Nanobody substitutions against a Vibrio HPt domain

The target is an HPt domain-containing protein from Vibrio, possibly a single domain of it: MIDLTHFWNAADHDPVLAQQLAEMYIDTVQQTAAQVDDALNNDDRHMICELVHRLKGSTAILGFSQQQSTLDELYQYSKSATMIELTSMPHDIQTLLSPILDRLRREFTE

The starting binder is a nanobody (VHH): DVQLVESGGGLVQPGGSLRLSCAASESYLDGSVLAWYRQGPGEQRELVAVIFEDVPDSYADSVKGRFTISRDNAKNMVYLLMSNLRPEDTAVYYCNRFRKRPWGQGTQVTVSS

The site is mostly helical, spanning target Gln66 to Tyr77 and Ile84 to Asp102, with Met1 and Ile2 in a loop. The binder meets it with framework residues and all three complementarity-determining regions (CDRs). Numbering is sequential along each chain, without an antibody scheme. All structures and binding effects here are computed, and experiments would be needed to confirm them.

Each mutant is compared with the parent, the best design so far. Residues belong to the binder unless assigned to the target.

Problem 1. What does p.Pro56Phe + p.Ser58Val do in CDR2? Solution: Predicted binding is much weaker, and no reliable pose emerges. In the parent, Pro56 rests against target Met1 and Ile2, while Ser58 hydrogen-bonds to the target Leu96 backbone. Valine has no hydroxyl and phenylalanine changes the loop's shape, so either could be responsible.

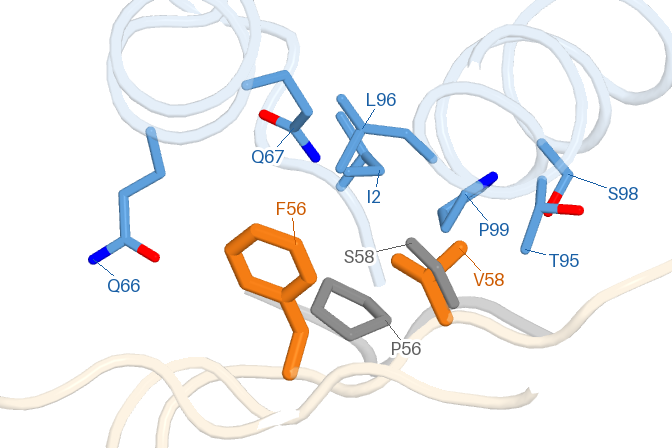
The p.Pro56Phe + p.Ser58Val substitutions near target Ile2, Leu96 and Pro99, with old side chains gray, new ones orange and target residues blue. Only one of the repeated predictions is pictured each time, with dashes for its possible hydrogen bonds; a bond that most other predictions lack is treated as absent in the text.

Problem 2. How does p.Phe52Thr fare in CDR2? Solution: It is predicted to be severely damaging. Phe52 lies against target Gln66 and Leu96, and the mutant cannot be placed with confidence. Threonine is probably too small to cover that surface.

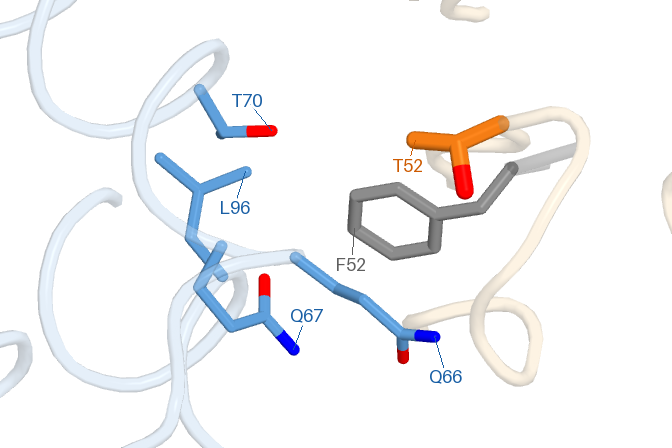
The p.Phe52Thr substitution with target Gln66, Thr70 and Leu96.

Problem 3. What follows from p.Phe98Leu in CDR3? Solution: Predicted binding becomes far weaker. Phe98 contacts target Thr70, Glu73, Leu74 and Leu96, whereas the mutant has no dependable pose. In this parent, the smaller leucine may leave the patch underfilled.

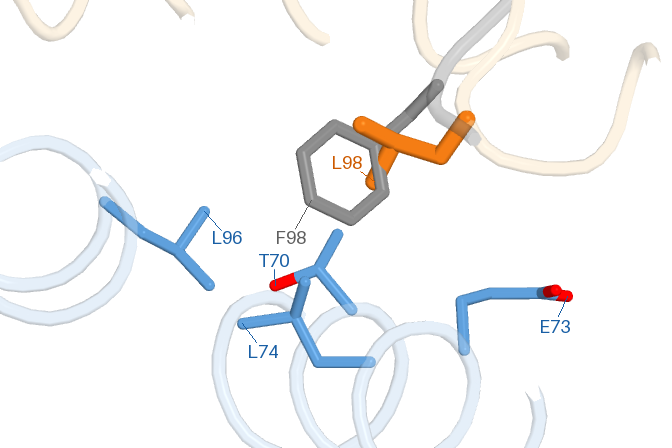
The p.Phe98Leu substitution among target Thr70, Glu73, Leu74 and Leu96.

Problem 4. What is the effect of p.Val55Asp in CDR2? Solution: Predicted binding is stronger, and this mutant becomes the parent. Valine leaned on target Gln66; aspartate contacts target Ile2 and hydrogen-bonds to target Gln67. The Glu53 backbone also gains a bond to target Gln66. These polar links apparently outweigh a lost salt bridge from Lys100 to target Glu73.

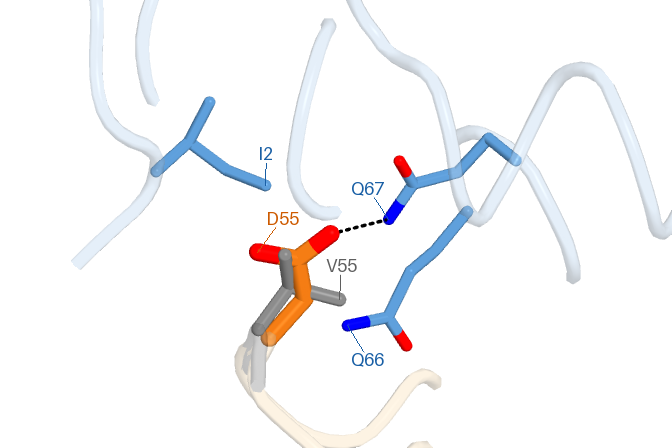
The p.Val55Asp substitution beside target Ile2, Gln66 and Gln67.

Problem 5. How does CDR3 respond to p.Arg99Tyr? Solution: The substitution is predicted to be highly advantageous and is carried forward. Arginine lay against target Leu74 and Tyr77, hydrogen-bonding to the latter. Tyrosine contacts both, and also touches and hydrogen-bonds to target Asp92. A rigid ring with a polar tip seems to suit this mixed surface. The Lys100 salt bridge returns too.

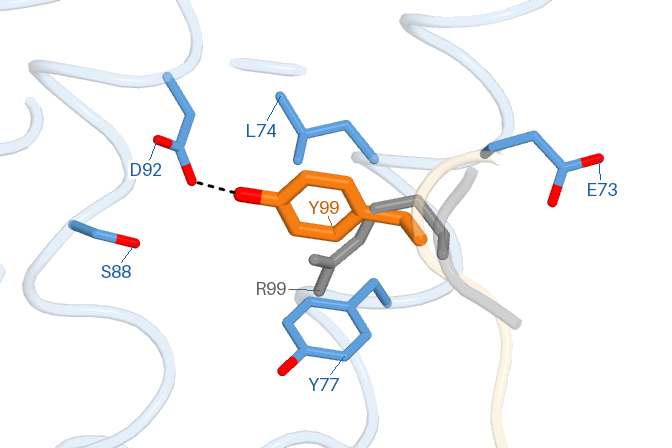
The p.Arg99Tyr substitution with target Leu74, Tyr77 and Asp92.

Problem 6. What happens with p.Tyr99Lys + p.Arg101Trp in CDR3? Solution: Predicted binding is much weaker. Lys99 forms a salt bridge with target Asp92 but lets go of target Leu74. Trp101 finds no lasting partner, forfeiting arginine's salt bridge to target Glu85. Both losses plausibly matter, though their shares are unknown.

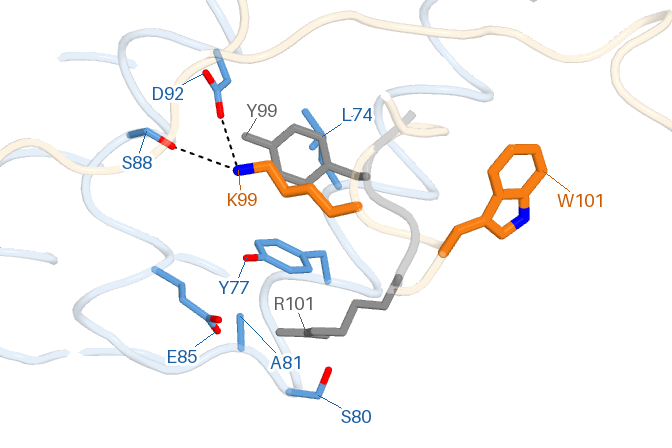
The p.Tyr99Lys + p.Arg101Trp substitutions near target Leu74, Tyr77, Glu85 and Asp92.

Problem 7. How does p.Val33Leu + p.Asp55Ser, spanning CDR1 and CDR2, compare? Solution: The pair is predicted to be damaging. Leu33 touches target Thr70 as valine did, while Ser55 only grazes target Ile2, Gln66 and Gln67. Losing aspartate's hydrogen bond is a plausible cause, but leucine may contribute.

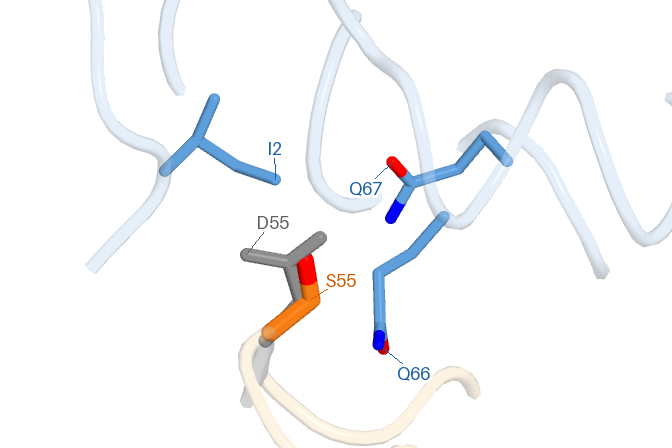
The p.Asp55Ser substitution with target Ile2, Gln66 and Gln67.

Problem 8. What does p.Asp57Val + p.Ser58Leu do in CDR2? Solution: Predicted binding is far weaker, with no trustworthy pose. Asp57 only brushed target Pro99, whereas Ser58 bonded to the target Leu96 backbone. As in Problem 1, a hydrophobic residue removes that hydroxyl, but a second substitution again prevents a firm attribution.

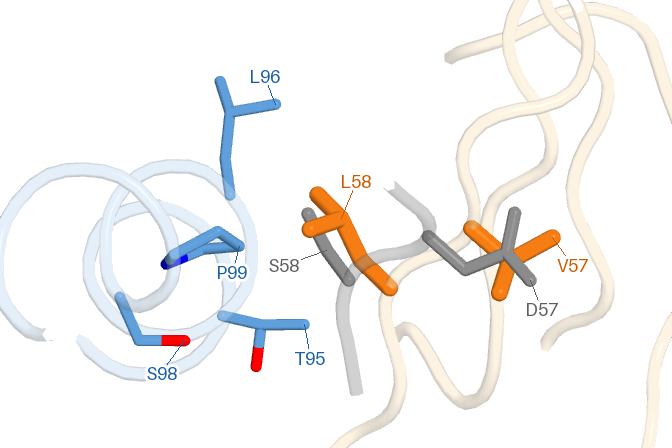
The p.Asp57Val + p.Ser58Leu substitutions near target Thr95, Leu96 and Pro99.

Problem 9. What is the result of p.Tyr59Lys in CDR2? Solution: The mutant has weaker predicted binding. Tyrosine skimmed target Thr95 and Ser98, and lysine skims target Pro99. Ala60 and Ser62 gain contacts, but Leu47, Glu53 and Asp55 lose theirs with target Leu96, Gln66 and Ile2, respectively. The effect may therefore be indirect, through how the binder sits.

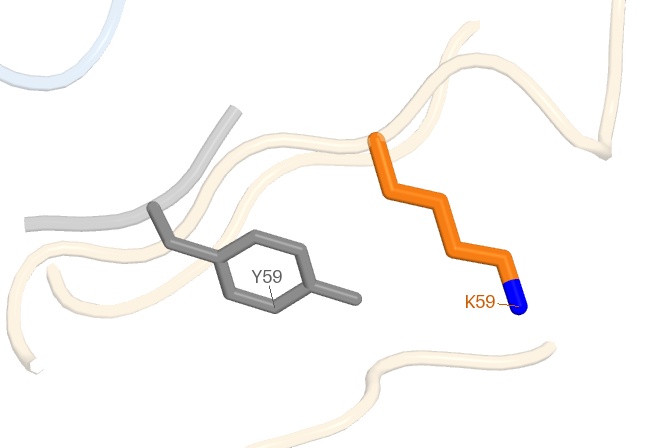
The binder's p.Tyr59Lys substitution, with no target residue near enough to be drawn.

Problem 10. How does p.Val33Ile + p.Phe98Leu fare? Solution: It is predicted to be advantageous and becomes the parent. Ile33 adds target Ser69 to valine's contact with target Thr70. Leu98 keeps target Thr70, Glu73 and Leu96 but releases Leu74. Ser58 moves its bond to the target Thr95 backbone, and the Tyr59 backbone bonds to target Ser98. Why the contrast with Problem 3? The larger Ile33 may compensate for the smaller Leu98, but Asp55 and Tyr99 have also arrived since, so no one substitution can take the credit.

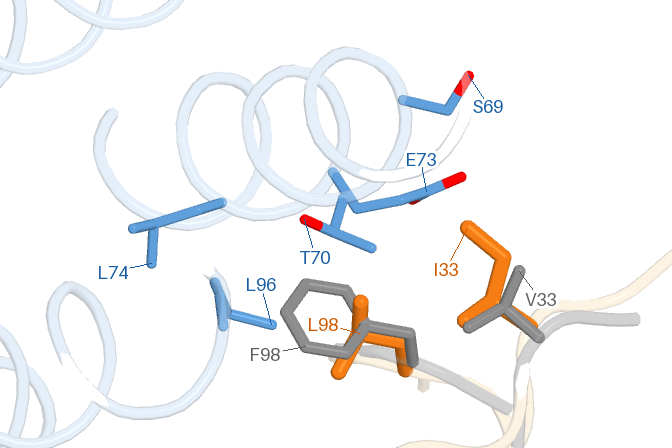
The p.Val33Ile + p.Phe98Leu substitutions with target Ser69, Thr70, Glu73 and Leu96.

Problem 11. What comes of p.Asp55Gly? Solution: Predicted binding is weaker. Aspartate contacted target Ile2 and Gln66 and bonded to Gln67; glycine merely brushes Gln66. The Glu53 backbone bond also disappears, suggesting that the aspartate helps hold this loop against the target.

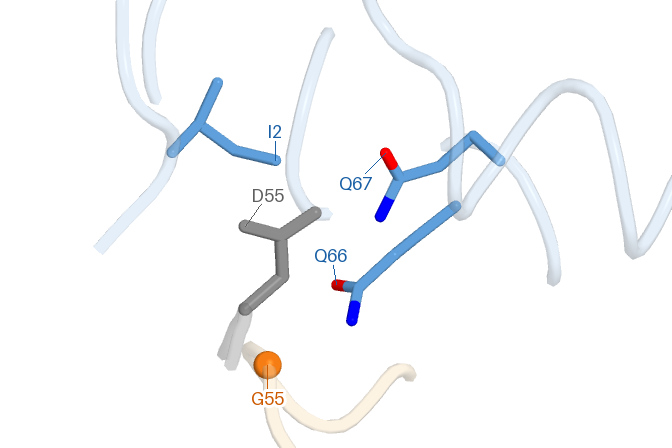
The p.Asp55Gly substitution beside target Ile2, Gln66 and Gln67.

Problem 12. What does p.Leu98His do? Solution: It is predicted to be very damaging. The binder shifts, and histidine keeps no stable contact, where leucine met target Thr70, Glu73 and Leu96. A polar ring probably suits this partly hydrophobic patch poorly.

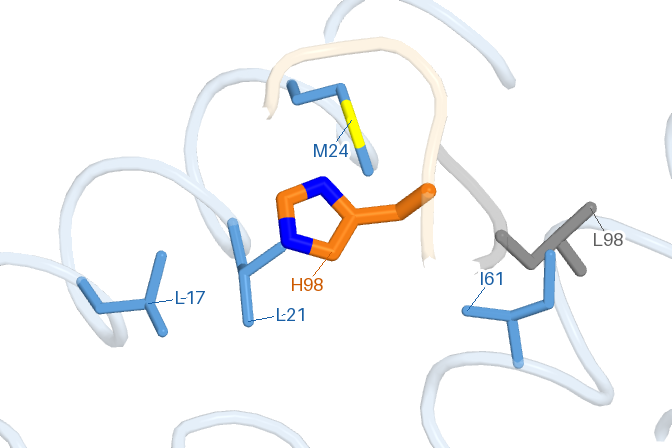
The p.Leu98His substitution with target Leu17, Leu21, Met24 and Ile61.

Problem 13. What is the effect of p.Pro56Ala? Solution: Weaker binding is predicted. Alanine gives up proline's contacts with target Met1 and Ile2. Despite gains elsewhere, framework residues 44 to 46 also lose contacts with target Ile84, Ser88 and His91. Proline may supply both contact surface and loop stiffness.

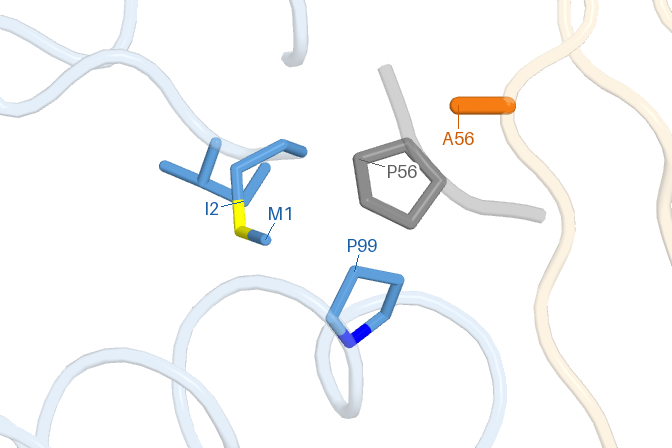
The p.Pro56Ala substitution near target Met1, Ile2 and Pro99.

Problem 14. How does p.Asp55Tyr compare? Solution: Predicted binding is much weaker, and the pose is uncertain. The space beside target Ile2, Gln66 and Gln67, which accommodated valine and aspartate, may be too tight for a large ring.

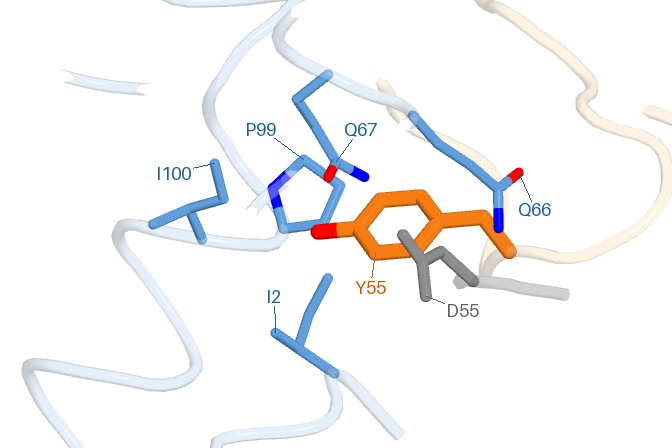
The p.Asp55Tyr substitution with target Ile2, Gln66 and Gln67.

Problem 15. What follows from p.Tyr99Asp? Solution: This is predicted to be severely damaging, leaving no reliable pose. Tyrosine contacted target Glu73, Leu74, Tyr77 and Asp92. Aspartate removes the ring and brings negative charge near two target acids, probably adding repulsion to lost packing.

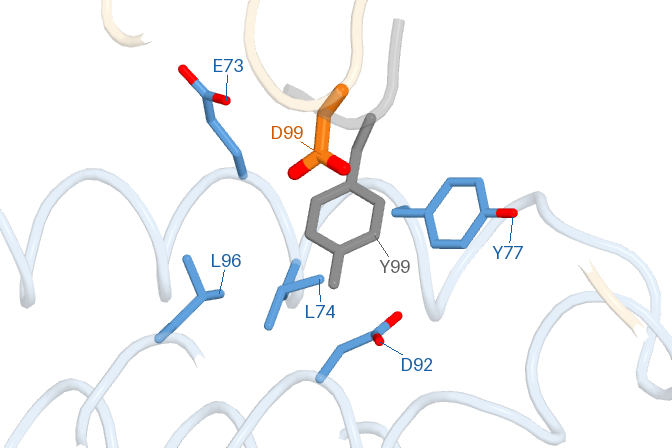
The p.Tyr99Asp substitution among target Glu73, Leu74, Tyr77 and Asp92.

Problem 16. And what of p.Tyr99Ser? Solution: Predicted binding is again far weaker, with no credible placement. Serine is uncharged and keeps a hydroxyl, but is probably too short to cover target Leu74 and Tyr77 or reach Asp92. Size evidently matters here as well as charge.

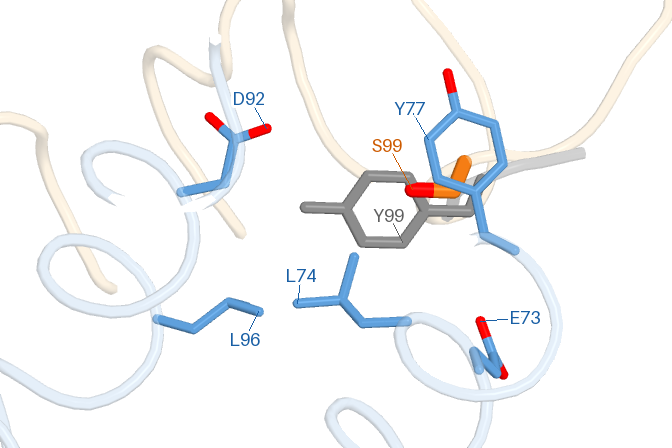
The p.Tyr99Ser substitution among target Leu74, Tyr77 and Asp92.

Problem 17. How does p.Phe52Ile fare? Solution: Much weaker binding is predicted. Phenylalanine lay against target Gln66 and Thr70 in this parent; isoleucine holds no consistent contact, and the binder moves. Together with Problem 2, this suggests that the broad, flat ring matters beyond hydrophobicity alone.

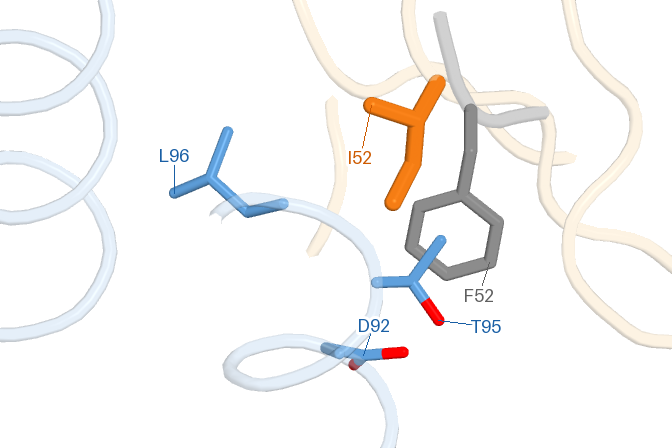
The p.Phe52Ile substitution with target Asp92, Thr95 and Leu96.

Problem 18. What does p.Asp54Ser do in CDR2? Solution: It is predicted to be tolerated, with essentially unchanged binding, and the parent stays. Aspartate hardly touched target Gln66, while serine hydrogen-bonds to it. Ser58 also moves its bond from the target Thr95 backbone back to Leu96. An extra hydrogen bond need not help, perhaps because water offers a comparable partner.

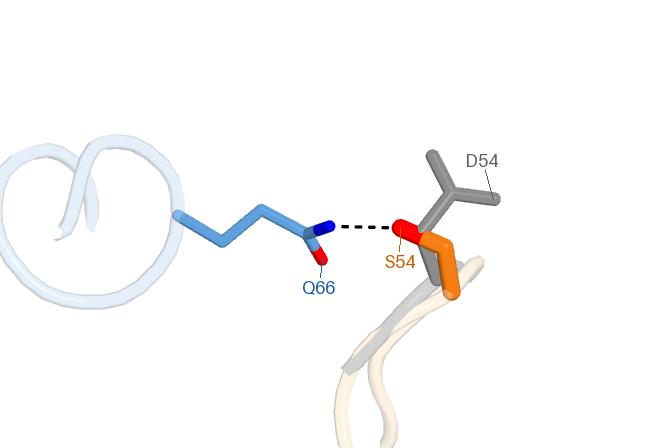
The p.Asp54Ser substitution beside target Gln66.

The best design is the mutant from Problem 10, carrying p.Val33Ile + p.Val55Asp + p.Phe98Leu + p.Arg99Tyr. Its predicted binding is much stronger than the starting nanobody's, and its interface is modelled with confidence.

Its sequence is: DVQLVESGGGLVQPGGSLRLSCAASESYLDGSILAWYRQGPGEQRELVAVIFEDDPDSYADSVKGRFTISRDNAKNMVYLLMSNLRPEDTAVYYCNRLYKRPWGQGTQVTVSS

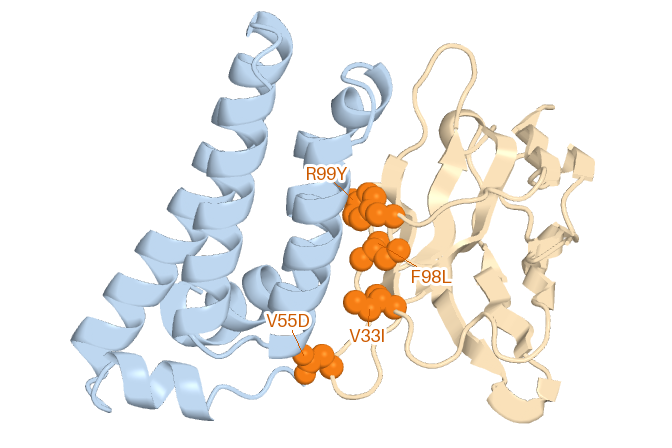
The whole final complex, with the target pale blue, the binder pale orange and side chains that differ from the start as orange spheres.

What does this target want? In CDR3, the predictions favor tyrosine at 99, covering target Leu74 and Tyr77 while bonding to Asp92. They favor a hydrophobic residue at 98, with leucine succeeding in the company of Ile33, Asp55 and Tyr99. In CDR2 they favor Phe52's ring against target Gln66 and Thr70, a compact hydrogen-bond acceptor at 55 for target Gln67, Pro56 against target Met1 and Ile2, and Tyr59 over lysine. Position 54 accepts aspartate or serine.

Ser58's hydroxyl and Arg101's salt bridge to target Glu85 look worth keeping, though each was changed only in double mutants. Framework residues 44 to 47 line target Ile84 to Leu96, and Lys64 and Lys100 pair with target Asp102 and Glu73, but these were never varied. The predictions argue against small or acidic residues at 99, histidine at 98, threonine or isoleucine at 52, glycine or a bulky ring at 55, and alanine at 56.